# A nanobody against archaeal ribosomal protein eL18

The surface this nanobody covers on eL18, a protein of the archaeal large ribosomal subunit, has two main parts. One is a helical face that mixes nonpolar and polar side chains. The other is a loop at the end of the chain, which offers both side chains and backbone to a partner.

Target sequence: MVAVLVTRRSRQEARKMRQRRPTNPELLEAIGYLMKAGRQYQTPLWITIASFLGKSHRTRIVLNLGQVSRHVKEGEVVAVPGKVLGSGLPKEKLTIAAFKFSPRALVKVEKAGGRCIPFSRLVEENPRGTNVRLLR

Starting nanobody: DVQLVESGGGLVQAGGSLRLSCAASGFTVGDYVMFWGRQAPGKGREWVSGIAWDPSITAYASSVKGRFTISRDNAKNTLYLQMNNLKPEDTALYYCARLDIDDGYVNLYWGQGTQVTVSS

Predicted structure:
Amino acid sequence: MVAVLVTRRSRQEARKMRQRRPTNPELLEAIGYLMKAGRQYQTPLWITIASFLGKSHRTRIVLNLGQVSRHVKEGEVVAVPGKVLGSGLPKEKLTIAAFKFSPRALVKVEKAGGRCIPFSRLVEENPRGTNVRLLR
Amino acid sequence: DVQLVESGGGLVQAGGSLRLSCAASGFTVGDYVMFWGRQAPGKGREWVSGIAWDPSITAYASSVKGRFTISRDNAKNTLYLQMNNLKPEDTALYYCARLDIDDGYVNLYWGQGTQVTVSS
């Protein structure tokens, strides 16, 4: 089930909530998946990532590989609740989970022996989110 | 500094209702993802409900969906949990929590808890 559970109060409140809701089908699916995973595995991290993804278009997170690499330690898994772009150099053997990756980011991370994965794969591999670093 | 104080627990008959409050000081509740969790005797702590800085983004454990409603009042800096149609299995120590991101790591800051006991 892909859904953000929202208590309906009135028609005015429902319209206000619809105006805030993301319209991108892929984004809505990712949010719903993460909310379900957070409930299922009792992991606040998944709820937090979903919350960031649900922000308005103007406040969405975009990070370059250089920015990610400056904040990562060896052996860490990084979650970026937004898009990762290819500027800068990745640290070696990074595992980066994000909503979207530019083609350049995908190539650079792979060449550095790392992985770019969707949130669904991150949850499958690490349901409790231990040692996952959230960057924003 | 940061303090979370839960209240509103007590003894209630099955089918009854309670409203829990979490008074916060040292921060603004609306700026954080906030949670209610609970710990039944002999069990681990589980989260029950969460609310983001956008209050329309809420989540509930399947065991409480449709019965519990999380909300907050930013003017009073207080988080609430309205619990309806209570069942004996809802008996637990209930905690509110603030989600912290410290150097990229997610941690929960928990309150002291308030006891809810549901009798048959």

Numbering is sequential along each chain and follows no antibody scheme. The nanobody's first two binding loops, CDR1 and CDR2, join its framework residue W47 on the helical face, while CDR3 stretches from target P44 to the loop around target L134.

All structures here are computed, and each change in binding reflects a prediction of interface quality rather than a measurement. Every candidate is built on and compared with the current lead, initially the starting nanobody. Swaps are always in the binder.

## 1. Position 99

The first candidate swaps L to F at position 99, in CDR3, where leucine rests against target P44 and T48. If the binder takes on this swap, its engagement with the target will likely be impaired. No reliable arrangement of the complex emerges, but a rigid, larger ring may fit poorly against this helix.

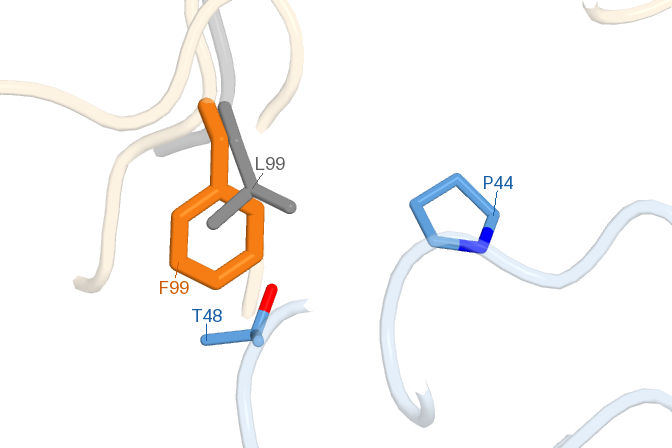
L to F at position 99 is overlaid on the earlier pose, with the old side chain gray, the new one orange, and target P44 and T48 blue. Throughout, dashed lines are the polar contacts of just the one model drawn; some don't hold up in repeat predictions, and the text doesn't count them.

## 2. Positions 104 and 105

This candidate combines G to D at position 104 with Y to W at position 105, both in CDR3. The glycine's backbone hydrogen-bonds to that of target L134, while the tyrosine hydrogen-bonds to target E76 and lies against target R133. Versus the current lead, the variant is probably the weaker binder. Its placement is uncertain, and neither swap can be blamed alone.

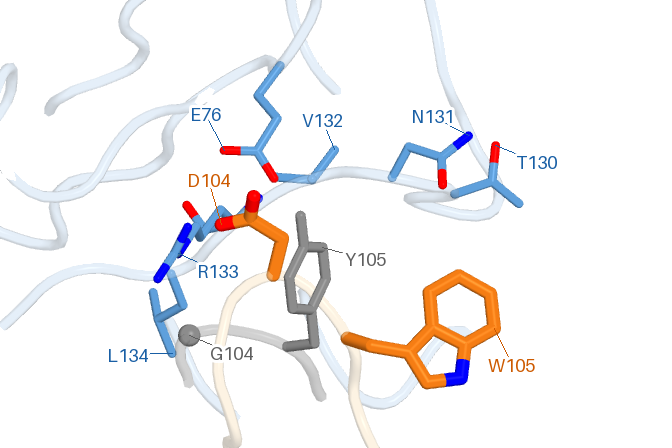
G to D at position 104 and Y to W at position 105 are overlaid on the earlier pose near target E76, R133 and L134.

## 3. Positions 30 and 56

G to K at position 30, in CDR1, accompanies S to R at position 56, in CDR2. Neither original residue touches the target consistently. The pair appears inconsequential for predicted binding and is not kept. The lysine finds no lasting partner, and the arginine approaches the like charge of target R21, so neither adds an evident attraction.

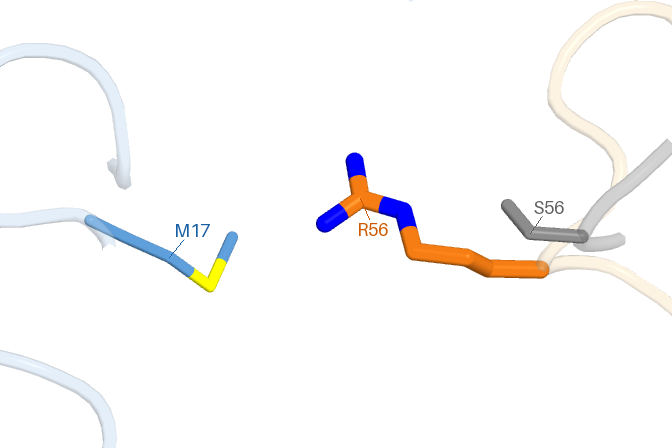
S to R at position 56 is shown with target M17.

## 4. Positions 53 and 57

Here CDR2 receives W to F at position 53 and I to L at position 57. The tryptophan lies against target S51, F52 and K55, while the isoleucine only grazes target S51. The predicted result for binding is a large gain, and this candidate becomes the current lead.

Phenylalanine keeps the same partners with a smaller ring, and leucine reaches target I31 and M35. Its different branching may help bury that nonpolar patch, although the credit belongs to the pair.

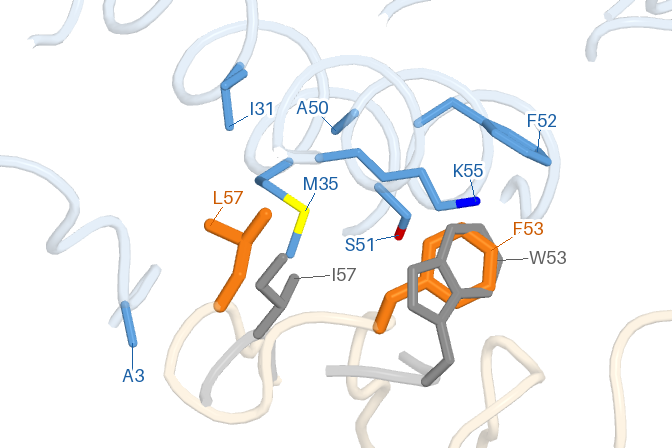
W to F at position 53 and I to L at position 57 are shown with target I31, M35, S51, F52 and K55.

## 5. Position 104

The swap is G to Y at position 104, where glycine pairs with the backbone of target L134. Relative to the current lead, it seems in the model to strongly disfavor complex formation. The complex cannot be placed with confidence. Glycine, lacking a side chain, may permit a close approach or backbone bend that tyrosine cannot.

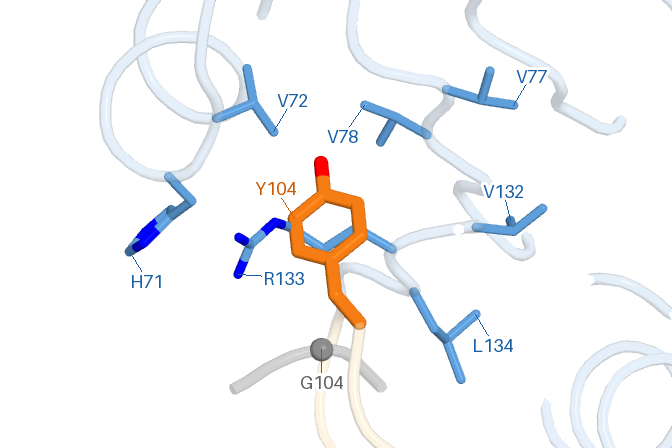
G to Y at position 104 is overlaid on the earlier pose near target H71, R133 and L134.

## 6. Position 105

Y to K at position 105 replaces a ring that hydrogen-bonds to target E76 and, in this lead, lies along target N131, V132 and R133. With this swap, the binder's engagement will likely be impaired.

Lysine forms a salt bridge with target E76 and a hydrogen bond to the backbone of target V132, while binder D103 gains a salt bridge with target K73. However, the lysine also sits near positively charged target R133. That repulsion and the lost ring packing may outweigh the new polar contacts.

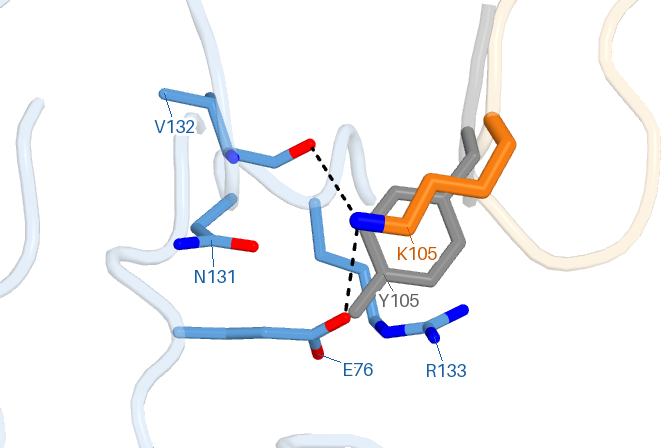
Y to K at position 105 is shown with target E76, N131, V132 and R133.

## 7. Positions 53 and 57

This candidate makes the swaps F to A at position 53 and L to V at position 57. The phenylalanine covers target S51, F52 and K55, and the leucine meets target I31 and M35. Versus the current lead, this is probably a much weaker binder. Its contacts are unresolved, but shortening both side chains plausibly leaves too little nonpolar surface against the helices.

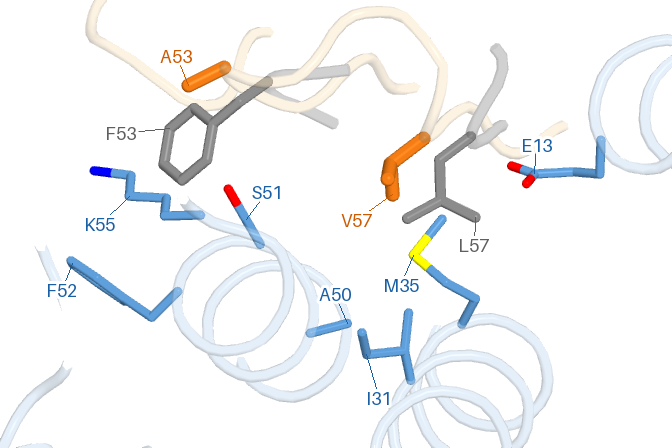
F to A at position 53 and L to V at position 57 are shown with target I31, M35, S51, F52 and K55.

## 8. Position 52

A to G at position 52 removes a methyl group from a CDR2 residue that sits against target S51. The swap appears beneficial to predicted binding and is carried forward. Glycine only brushes that serine, so the contacts do not explain the gain. Extra room or flexibility may let the loop settle better.

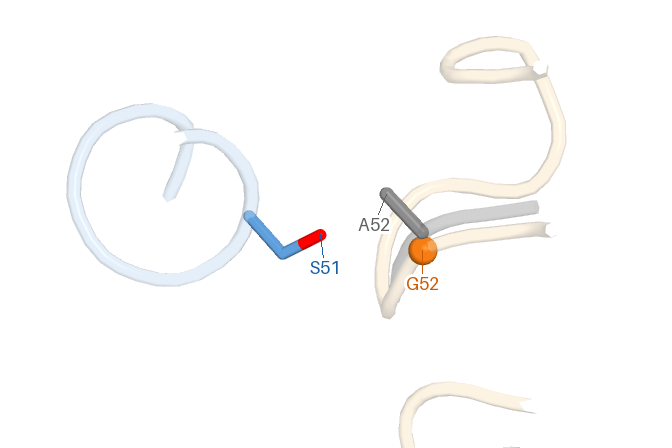
A to G at position 52 is shown with target S51.

## 9. Positions 53 and 105

F to L at position 53 comes with Y to W at position 105. The phenylalanine contacts target S51, F52 and K55; the tyrosine hydrogen-bonds to target E76 and lines target N131 through R133. In modelled binding, the result is a large loss relative to the current lead.

Leucine still meets target F52 and K55, but trades packing against target S51 for a backbone hydrogen bond. Tryptophan keeps the loop contacts without the bond to target E76. Elsewhere, binder W47 gains a backbone hydrogen bond to target Q42 but leaves target G38, and binder V106 shifts from target L45 to L134. The interface may be seated differently, through either swap or both.

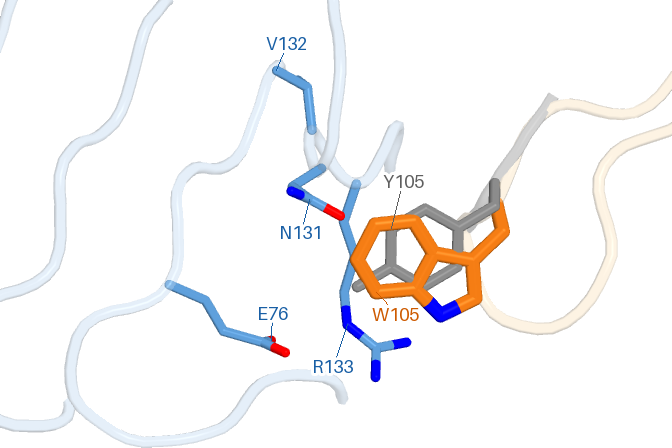
Y to W at position 105 is shown with target E76, N131, V132 and R133.

## 10. Position 104

G to Y at position 104 recurs, now in a lead carrying G52. The glycine being replaced still pairs with the backbone of target L134. The swap is predicted to strongly disfavor complex formation. Again no dependable structure results, suggesting that the change in CDR2 does not make room for a ring here.

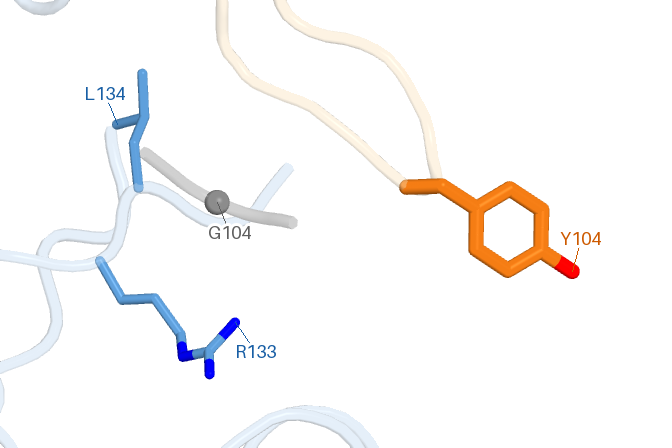
G to Y at position 104 is overlaid on the earlier pose beside target R133 and L134.

## 11. Position 105

Y to Q at position 105 puts a neutral amide where tyrosine meets target E76 and N131 through R133. If the binder adopts it, engagement will likely be impaired. Glutamine makes only glancing contact with target E76 and R133, while binder W47 and V106 lose target G38 and L45, respectively. Hydrogen-bonding capacity alone seems a poor substitute for the ring.

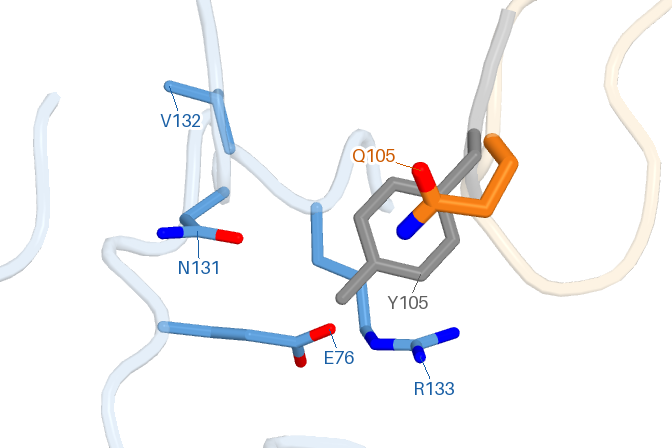
Y to Q at position 105 is shown with target E76, N131, V132 and R133.

## 12. Position 105

Y to V at position 105 offers the same target loop and target E76 a small nonpolar side chain. Versus the current lead, this variant is probably the weaker binder. Valine scarcely reaches target R133, although binder D103 gains a salt bridge with target K73 and binder L108 meets target P44. As with lysine and glutamine, the missing broad, flat surface is a plausible cause.

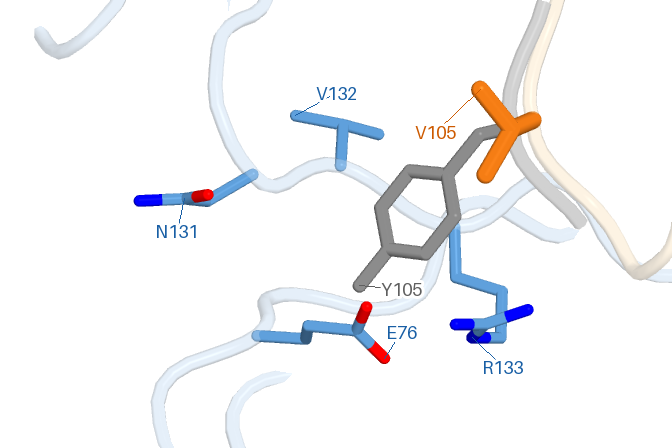
Y to V at position 105 is shown with target E76, N131, V132 and R133.

## 13. Positions 33 and 58

V to L at position 33, in CDR1, is paired with T to V at position 58, in CDR2. The original valine skims target I47, T48 and S51, and the threonine skims target M35. The pair appears highly detrimental to predicted binding.

Leucine sits more closely against target T48 and S51, while position 58 stays marginal. Binder L99 loses target P44, however, and binder V106 loses target L45. Added bulk may displace CDR3, though neither swap is tested alone.

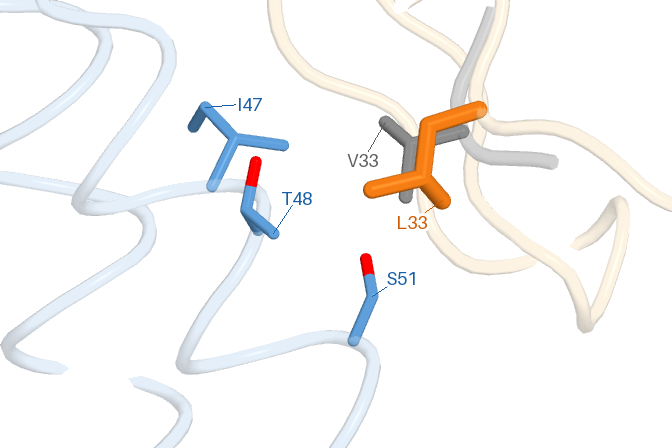
V to L at position 33 is shown with target I47, T48 and S51.

## 14. Positions 99 and 104

CDR3 takes L to P at position 99 and G to P at position 104. The leucine touches target P44 and T48, and the glycine bonds to the backbone of target L134. Relative to the current lead, the swaps seem to strongly disfavor formation of the modelled complex. No trustworthy pose is available. Proline restricts the backbone and lacks an amide hydrogen, so either swap could disrupt the loop.

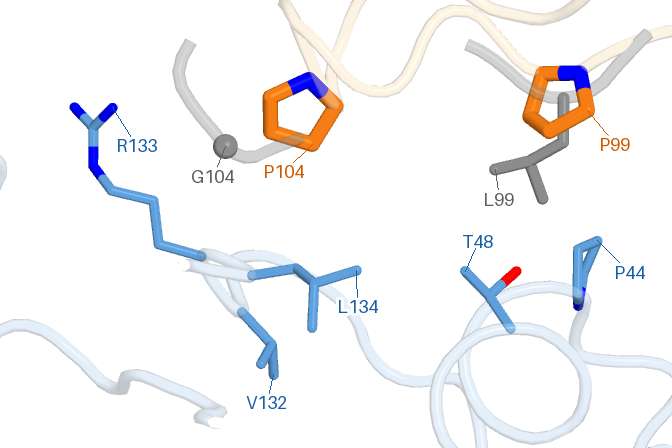
L to P at position 99 and G to P at position 104 are overlaid on the earlier pose near target P44, T48 and L134.

## 15. Position 101

I to R at position 101 changes a CDR3 residue nestled among target F52, L134 and R136. If the binder takes on this swap, its engagement will likely be severely impaired. The new contacts are uncertain, but arginine would bring charge into a largely nonpolar site beside another arginine, which may explain the loss.

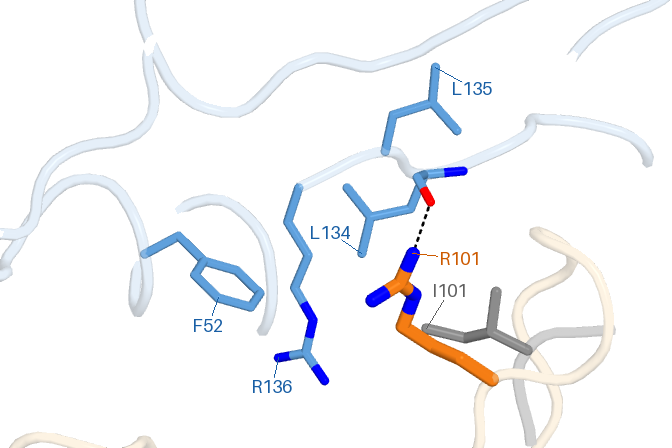
I to R at position 101 is shown with target F52, L134, L135 and R136.

## 16. Position 99

L to D at position 99 places a carboxylate where leucine meets target P44 and T48. Versus the current lead, the binder's engagement will likely be impaired. Aspartate touches and hydrogen-bonds to target T48 but leaves target P44, while binder W47 and L57 lose target G38 and M35, respectively. Since phenylalanine also fares worse, this site seems to select for both shape and nonpolar character.

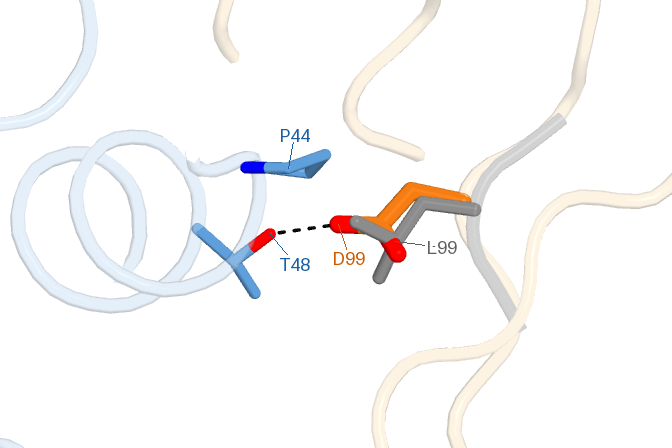
L to D at position 99 is shown with target P44 and T48.

## 17. Position 106

V to W at position 106 enlarges a CDR3 residue that touches target L45. Versus the current lead, this variant is probably a much stronger binder, and it takes the lead.

Tryptophan spans target P44, L45 and G129 and hydrogen-bonds to the backbone of target V132. Binder F53 gains a backbone hydrogen bond to target S51, binder D103 bonds to target H71, and binder L108 meets target P44. In exchange, binder D103 loses its salt bridge with target R133, and binder Y105 loses its bond to target E76 and its packing against target N131. Bridging helix and loop with one large ring plausibly outweighs these losses.

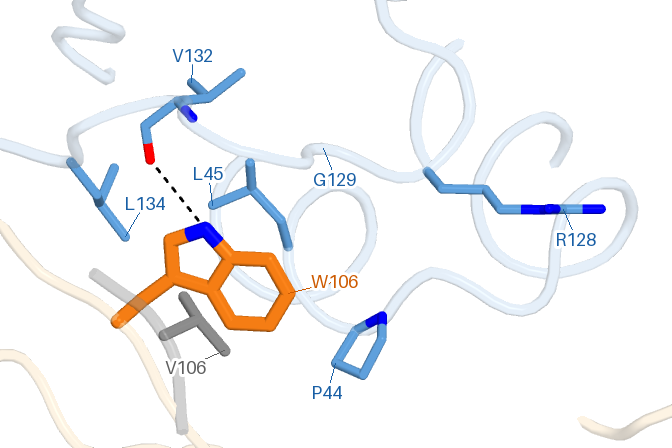
V to W at position 106 is shown with target P44, L45, G129 and V132.

## The resulting design

Candidate 17 is the best overall, with a confidently modelled interface and predicted binding far above the start. It carries A to G at position 52, W to F at position 53, I to L at position 57 and V to W at position 106.

Final sequence: DVQLVESGGGLVQAGGSLRLSCAASGFTVGDYVMFWGRQAPGKGREWVSGIGFDPSLTAYASSVKGRFTISRDNAKNTLYLQMNNLKPEDTALYYCARLDIDDGYWNLYWGQGTQVTVSS

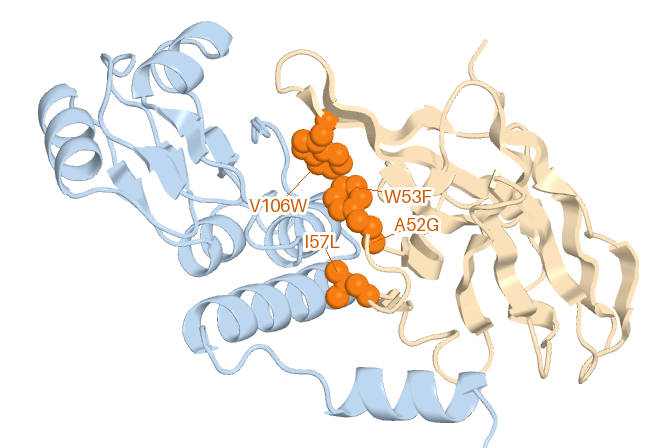
The final complex shows the target in pale blue and the binder in pale orange, with side chains that differ from the start as orange spheres.

## What this target wants

On the helical face, the predictions favor fitted nonpolar side chains: binder F53 against target S51, F52 and K55, together with binder L57 at target M35, and binder L99 at target P44 and T48. Glycine is preferred to alanine at position 52. Binder F35 and W47 also cover this face, though neither is varied.

Along the terminal loop, they favor nonpolar isoleucine at position 101, glycine at 104 for backbone pairing, and tyrosine at 105, whose ring packing seems more important than its hydrogen bond. Tryptophan at 106 links the loop to the helical face.

The predictions argue against charge at positions 99 and 101, a ring at 99 or 104, nonaromatic residues at 105, and shrinking 53 and 57 together. They also disfavor paired prolines at 99 and 104, leucine at 33 with valine at 58, and leucine at 53 with tryptophan at 105. A new polar contact seems a poor trade when it costs the side chain its packing.